User: The target is a metal-binding protein from Gammaproteobacteria.

Target sequence: MNNSKCFTNTECEYYPCHSVKGDLNCLFCYCPLYFLDCPGNFIMIDGKIKDCSSCVFPHQGEKSWDLVQAELQKAISK

Starting antibody Fv, numbered sequentially along each chain: VH: QVQLQQPGSELVRPGASVKLSCKASGYSYTSYYMHWVKQRPGQGLEWIGNIVTGYGETNYNEKFKRKATLTVDTSSNTAYMELSSLTSEDSAVYFCTVNNLQYWGQGTSVTVSS VL: DVVMTQTPLSLPVSLGDQASISCRSSQSILESKVLIFVHWYLQKPGQSPKLLIYKETIRMSGVPDRFSGSGSGTDFTLKISRVEAEDLGVYFCSQNKGDEHTFGGGTKLEIK

A model of the two together, with the target as the first chain:
Amino acid sequence: MNNSKCFTNTECEYYPCHSVKGDLNCLFCYCPLYFLDCPGNFIMIDGKIKDCSSCVFPHQGEKSWDLVQAELQKAISK
Amino acid sequence: QVQLQQPGSELVRPGASVKLSCKASGYSYTSYYMHWVKQRPGQGLEWIGNIVTGYGETNYNEKFKRKATLTVDTSSNTAYMELSSLTSEDSAVYFCTVNNLQYWGQGTSVTVSS
Amino acid sequence: DVVMTQTPLSLPVSLGDQASISCRSSQSILESKVLIFVHWYLQKPGQSPKLLIYKETIRMSGVPDRFSGSGSGTDFTLKISRVEAEDLGVYFCSQNKGDEHTFGGGTKLEIK
């Protein structure tokens, strides 16, 4: 079941770009929460740019699938 | 703009525990990483750990795993750090901070007095 | 464990002087596949730290252009082209790797 909820791209030129417990989840390398009320760890630049360079929230193994789906569901329900 | 309210000081006895609070207000994000940082008098800063407020998940600096416990009360948007088995080495200012250490509370000065 | 070593520990200046503060990391950010970033903070007396320079070179909003950050690899520098009274305090460099942060020991910028 790992590939449907977690994909670790060991052949990526940037692997392992983030330090996480367990497998680095690359499914959300391009994070779908960027423009949302997201629980990530980011810096705001000029009040406009969300810099997510250090954020590991969506990359934490299989649990990140459930975390991201929950956040997407919250955004849809609003 | 986010504001983080911390009590100014706490005076505690060696061997006791203290629970420090950090109340967030004016922040548009409903869940976020709350970080804690220690500063001893006249010394540098040490990252203690964080908690993801909407999920309760914690990450600790190994040095603080047996010293600090991070919790959150989401109904009051207040984060807590409990420091246990206090010694004089725990006398410091403790900051809460969000946005990957971009915005900081004013800090709580903890004094462990024998 | 990453160690951030700042020099000098104390930097006495006259107003209007240029100031230069150095920070050295025990791990090279160029040699790491895991993303590592270096930042600079100013802590004025009785205040919390304030982020000045993000990711080596990016000035945060409201930070005067007399502040500049530079460096890569293991060696990083904060420069102040003309020191003003409001610049006095303790400067910290920091490094982060994901959630984890490590700080230098600080440099006190003070009047001669």

Reply: All structures and outcomes here are computed predictions rather than measurements.

User: Is binding impaired by VH Y29R + VL E31H + VL K97I?

Reply: Not at all; predicted binding is enhanced, and this mutant becomes the reference. VH Y29 rests against target D37, F42 and K50. Arginine keeps F42 and hydrogen-bonds to the target backbone at C38, P39 and G40. Its several donors suit backbone carbonyls, a plausible source of the gain, since VL 31 makes no lasting contact either way and VL I97 only grazes target S19.

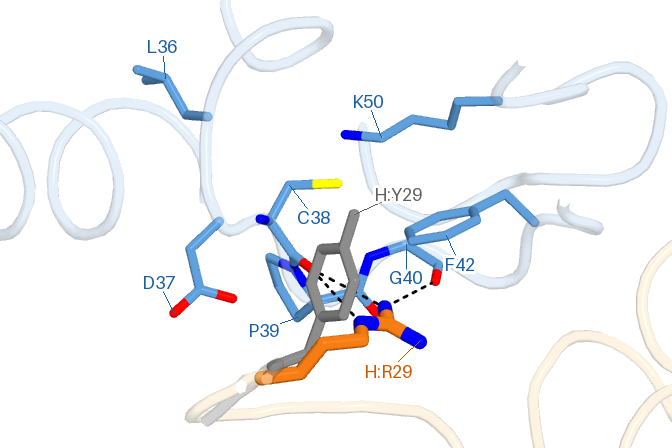
VH Y29R beside target D37 to G40 and F42, with the old side chain gray, the new one orange and target residues blue. Here and below, any dashes link polar atoms that lie close in one sampled model; the text follows the consensus of the predictions, so the two can differ.

User: Does VH Y55R + VL K33T bring about stronger binding than the reference?

Reply: No, predicted binding weakens. VH Y55 lies against target F57, L67 and E71 and hydrogen-bonds to E71; arginine retains only L67. VL T33 adds bonds to the target backbone at Y15 and P16, apparently too little compensation.

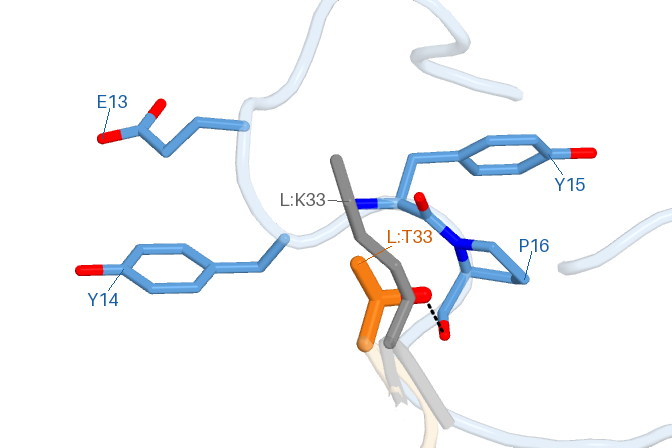
VL K33T beside target E13 to P16.

User: Is VH R29H + VL F37Y + VL Y54S going to bind the target worse?

Reply: Yes, worse in the prediction. The shorter VH H29 touches target D37 but loses arginine's backbone bonds. VL S54 gives up tyrosine's packing around target I43 and I45 and its bond to D51, while VL Y37 still meets target S53. Either loss could matter.

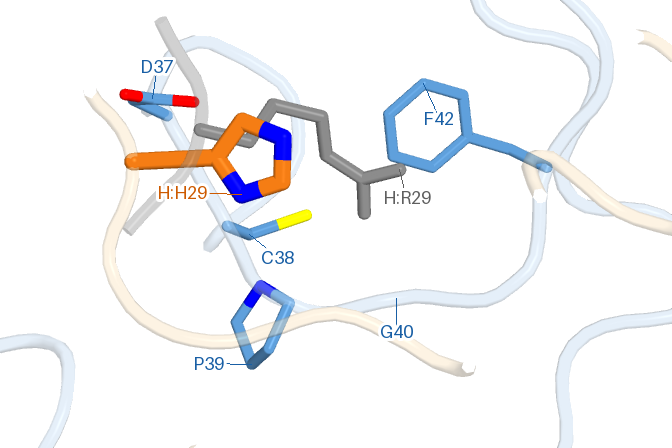
VH R29H beside target D37 to G40 and F42.

User: VH Y55G + VH N99E would impair recognition of the target. True?

Reply: True, recognition is predicted to suffer. Glycine has no side chain to cover target F57 and L67 or bond to E71. That seems the likelier cause, as VH 99 only skims the target before and after.

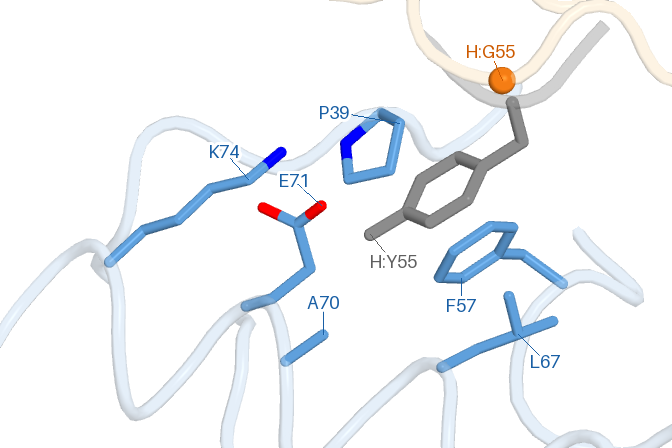
VH Y55G beside target F57, L67 and E71.

User: Estimate whether VH S31I + VH Y55F + VL L35V improves, impairs or maintains binding.

Reply: It is predicted to impair it greatly. VH F55 still covers target F57 and L67 but lacks the hydroxyl that bonds to E71. VH I31 stays on target P39, while VL 35 and VH T30 lose backbone hydrogen bonds to target C17 and D37, respectively. These losses may add up.

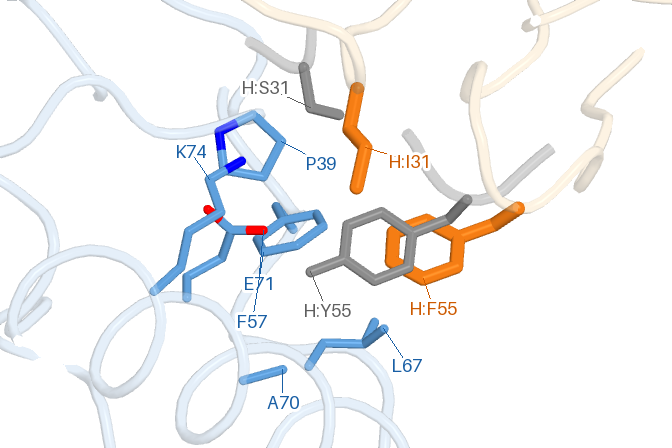
VH Y55F and VH S31I beside target P39, F57, L67 and E71.

User: Does VH S31F + VL K33R help or hurt?

Reply: It hurts predicted binding. The small VH S31 fits against target P39, whereas phenylalanine only brushes that area, suggesting a poor fit for the ring. VL R33 keeps target P16 and adds a bond to the Y15 backbone without rescuing the pair.

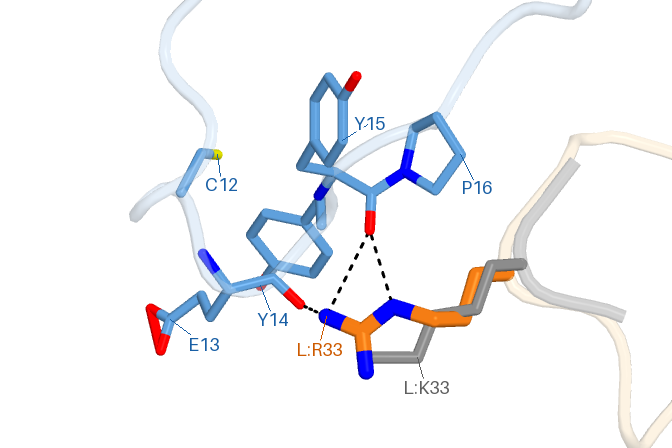
VL K33R beside target Y15 and P16.

User: Is binding impaired by VH E57L + VL F37L?

Reply: No, modelled binding is enhanced, and both swaps enter the reference. VH 57 trades a salt bridge with target K63 for hydrophobic contact with L67. VL L37 reaches target S54 as well as S53, and VH N100 gains a hydrogen bond to that same S54. Either swap could be responsible.

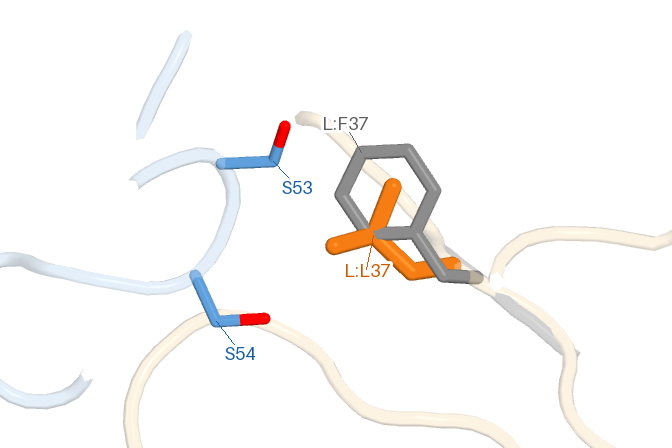
VL F37L beside target S53 and S54.

User: Does VH N100D + VL K33Q give stronger binding than the reference?

Reply: No; predicted binding roughly matches the reference, which stays. Aspartate is asparagine's size and preserves the VH 100 bonds to target N41 and S54, though packing on I43 goes. VL 33 leaves target Y15 and barely reaches E13, so that contact looks dispensable.

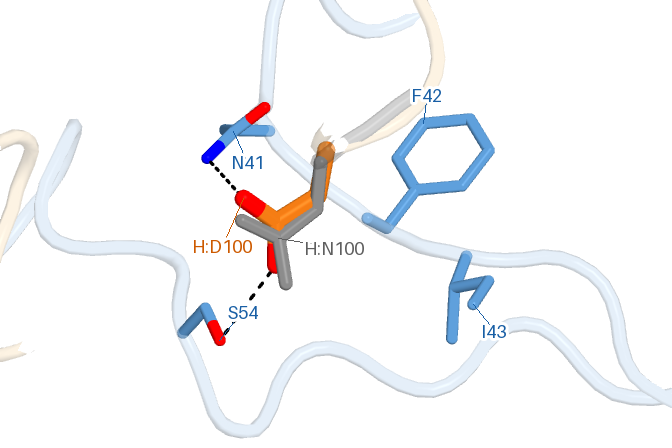
VH N100D beside target N41, I43 and S54.

User: Will VH R29G + VH Y33Q bind worse?

Reply: Yes, it is expected to. Glycine removes the VH R29 backbone bonds, and neighbouring VH T30 loses its bonds to target D37. VH Y33 spans target P39, G40, N41 and F57; glutamine bonds to the P39 backbone but packs only against N41.

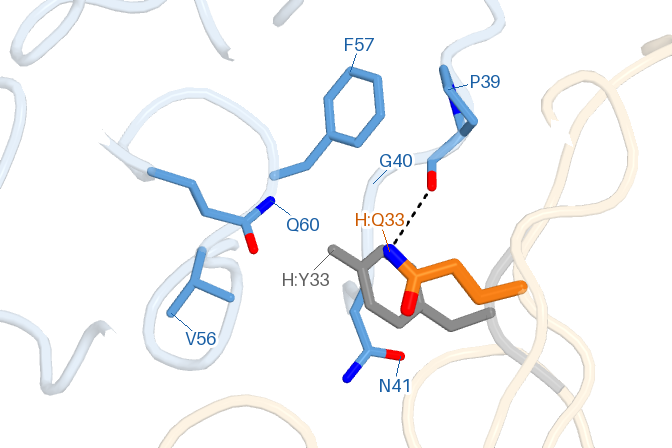
VH Y33Q beside target P39, G40, N41 and F57.

User: VH Y33V + VH Y55R would impair recognition. True?

Reply: True, and severely, by prediction. VH V33 keeps only target N41. VH R55 forms a salt bridge with target E71 but leaves F57 and L67. Both rings over F57 are gone, and a charge pair seems a poor substitute.

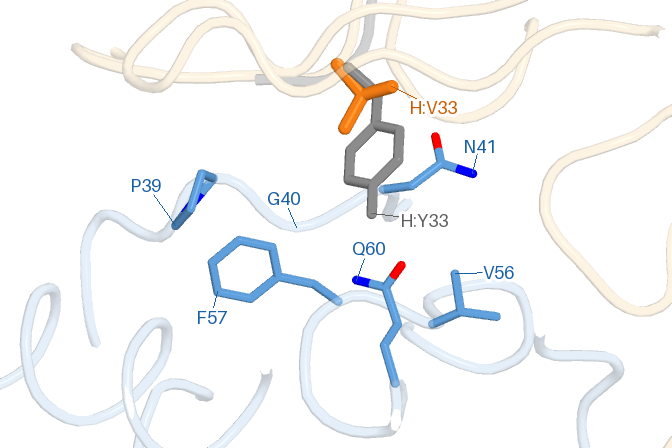
VH Y33V beside target P39, N41 and F57.

User: What is your estimate for VL Y54V + VL G98D?

Reply: It likely improves binding, and becomes the reference. VL G98 hardly meets the target, whereas aspartate hydrogen-bonds to target H18 and the S19 backbone and touches V56. VL V54 keeps target I43 but gives up I45 and the bond to D51. The new polar contacts plausibly outweigh that loss, though neither swap is tested alone.

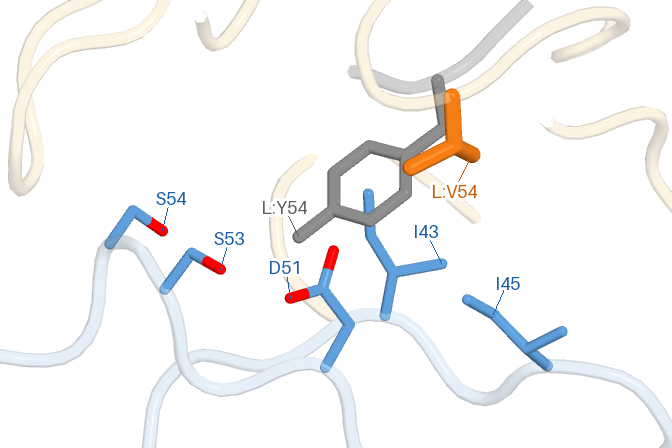
VL Y54V beside target I43, I45 and D51.

User: Does VH S28W + VL D98Y help or hurt?

Reply: It hurts in the model. VL Y98 leans on target S19 without aspartate's hydrogen bonds, and VL L37 slips off target S53 and S54. VH W28 sits closer to target D37 than serine does, seemingly too small a return.

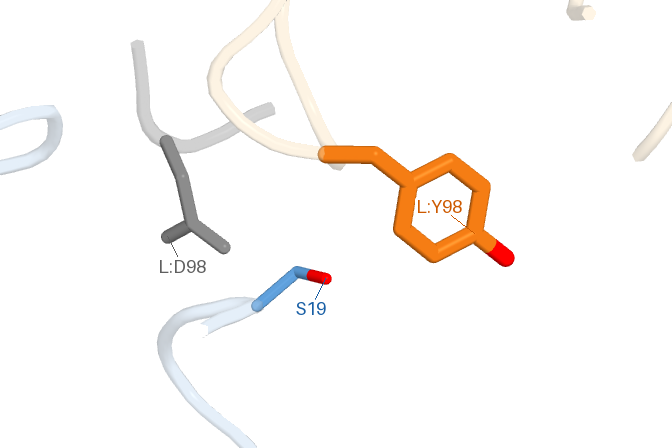
VL D98Y beside target S19, with the old binder overlaid on the new pose.

User: Is binding impaired by VH R29Y + VL V34A + VL D98G?

Reply: Yes, predicted binding is impaired. The two reversions remove hydrogen bonds to target C38 and G40 from VH 29, and to target H18 and S19 from VL 98. VL A34 loses only glancing contacts, so it probably matters less.

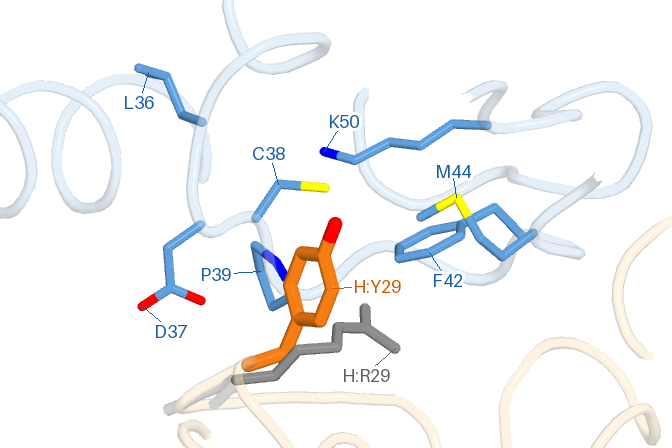
VH R29Y beside target D37, C38, F42 and K50.

User: Does VH Y55M + VH N99D + VL D98N strengthen binding?

Reply: No, computed binding weakens sharply. VH M55 touches target P39 and F57 but abandons L67 and E71. VL N98 loses the bonds to target H18 and S19 despite its similar size, hinting that the carboxylate matters. VH 99 remains peripheral.

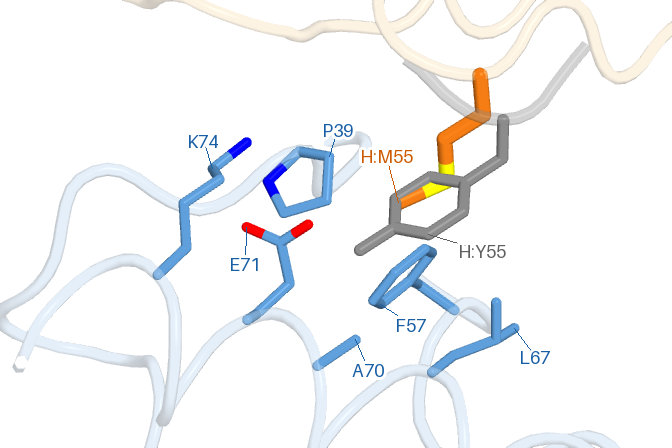
VH Y55M beside target P39, F57, L67 and E71.

User: Is VH Y55F + VL D99E going to bind worse?

Reply: Yes, worse by prediction. VH F55 keeps its ring on target F57 and L67 but again cannot bond to E71. The longer VL E99 reaches target V56, while adjacent VL D98 loses target H18 and S19, so the missing hydroxyl may be only part of the cost.

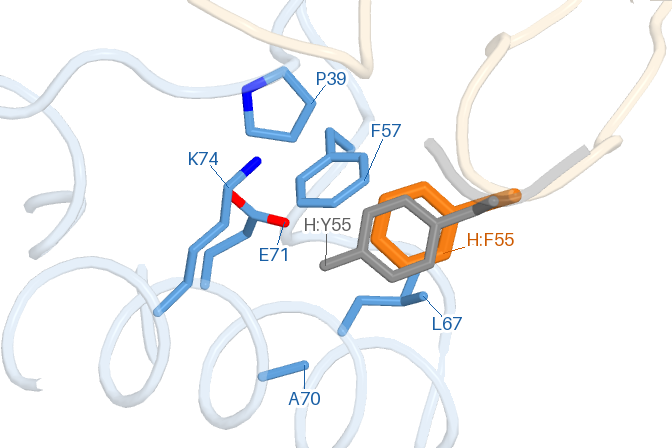
VH Y55F beside target P39, F57, L67 and E71.

User: VH R29M + VH N100E would impair recognition. True?

Reply: True, the predicted drop is large. VH M29 lies against target D37, C38 and F42, but its side chain cannot donate hydrogen bonds. VH E100 keeps asparagine's contacts, yet nearby VH Q102 loses its packing on target I43 and M44. The contacts don't fully explain so steep a fall.

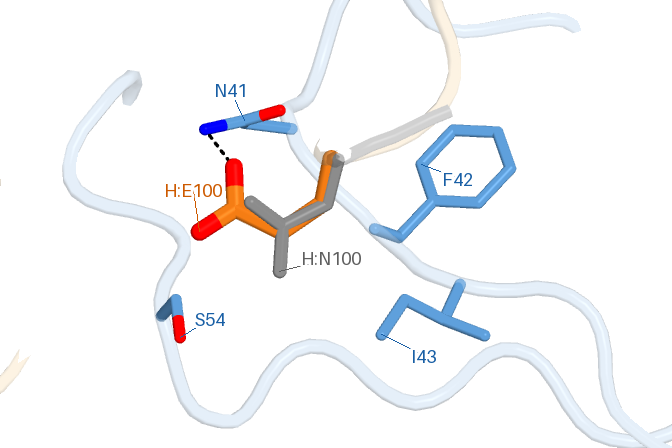
VH N100E beside target N41, F42, I43 and S54.

User: Estimate the effect of VH Y33W + VH L57R + VL L35Y.

Reply: It likely impairs binding heavily. VH W33 bonds to the target P39 backbone but loses G40 and F57. VH R57 leaves target L67 and brings a positive charge near K63, probably causing repulsion. VL Y35 gains packing on target C17 and S53, apparently not enough.

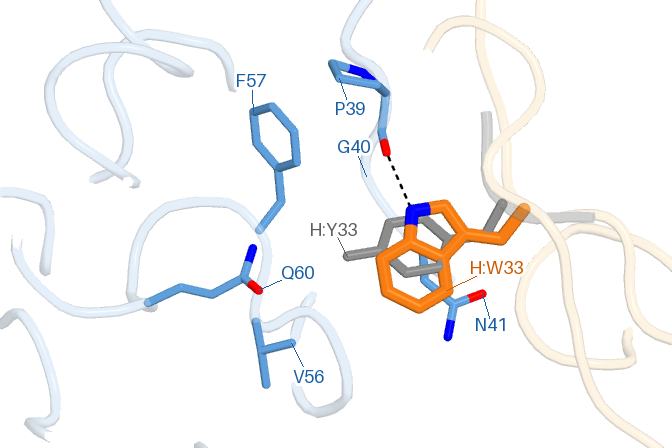
VH Y33W beside target P39, G40, N41 and F57.

User: Which design is best overall, and what does this target want?

Reply: The best carries VH Y29R + VH E57L + VL E31H + VL F37L + VL Y54V + VL K97I + VL G98D. It is predicted to bind far better than the start, with a confidently modelled interface.

Final sequence: VH: QVQLQQPGSELVRPGASVKLSCKASGYSRTSYYMHWVKQRPGQGLEWIGNIVTGYGLTNYNEKFKRKATLTVDTSSNTAYMELSSLTSEDSAVYFCTVNNLQYWGQGTSVTVSS VL: DVVMTQTPLSLPVSLGDQASISCRSSQSILHSKVLILVHWYLQKPGQSPKLLIVKETIRMSGVPDRFSGSGSGTDFTLKISRVEAEDLGVYFCSQNIDDEHTFGGGTKLEIK

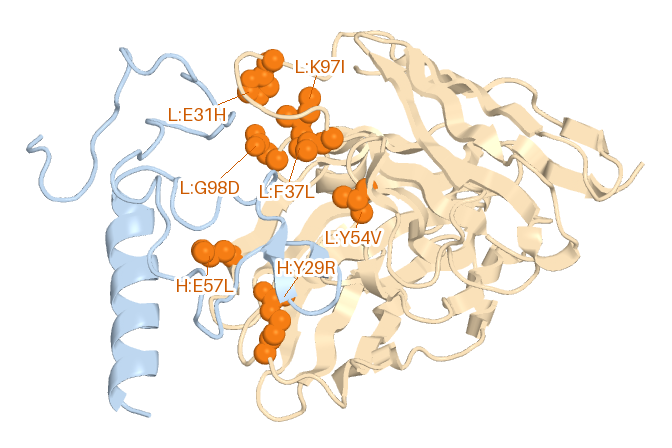
The final complex, with the target pale blue, the binder pale orange and side chains that differ from the start as orange spheres.

Because swaps always come in groups, the preference at each position is an inference. The predictions favor arginine at VH 29, donating hydrogen bonds to the target backbone at C38 and G40, and a small side chain at VH 31 against target P39. They favor tyrosines at VH 33 and VH 55 around target F57, the latter also covering L67 and bonding to E71.

Leucine suits VH 57 beside target L67, and VL 37 beside target S53 and S54. VH 100 accepts asparagine or aspartate for target N41 and S54, VL 98 does best with aspartate for target H18 and S19, and valine suffices at VL 54 on target I43. VH Q102 on target M44 and the VL K55 salt bridge to target D51 also support the modelled interface, though neither is varied.

The predictions disfavor replacing either VH tyrosine, even with another aromatic, adding bulk at VH 31, placing positive charge near target K63, and trading the hydrogen bonds of VH R29 or VL D98 for packing alone.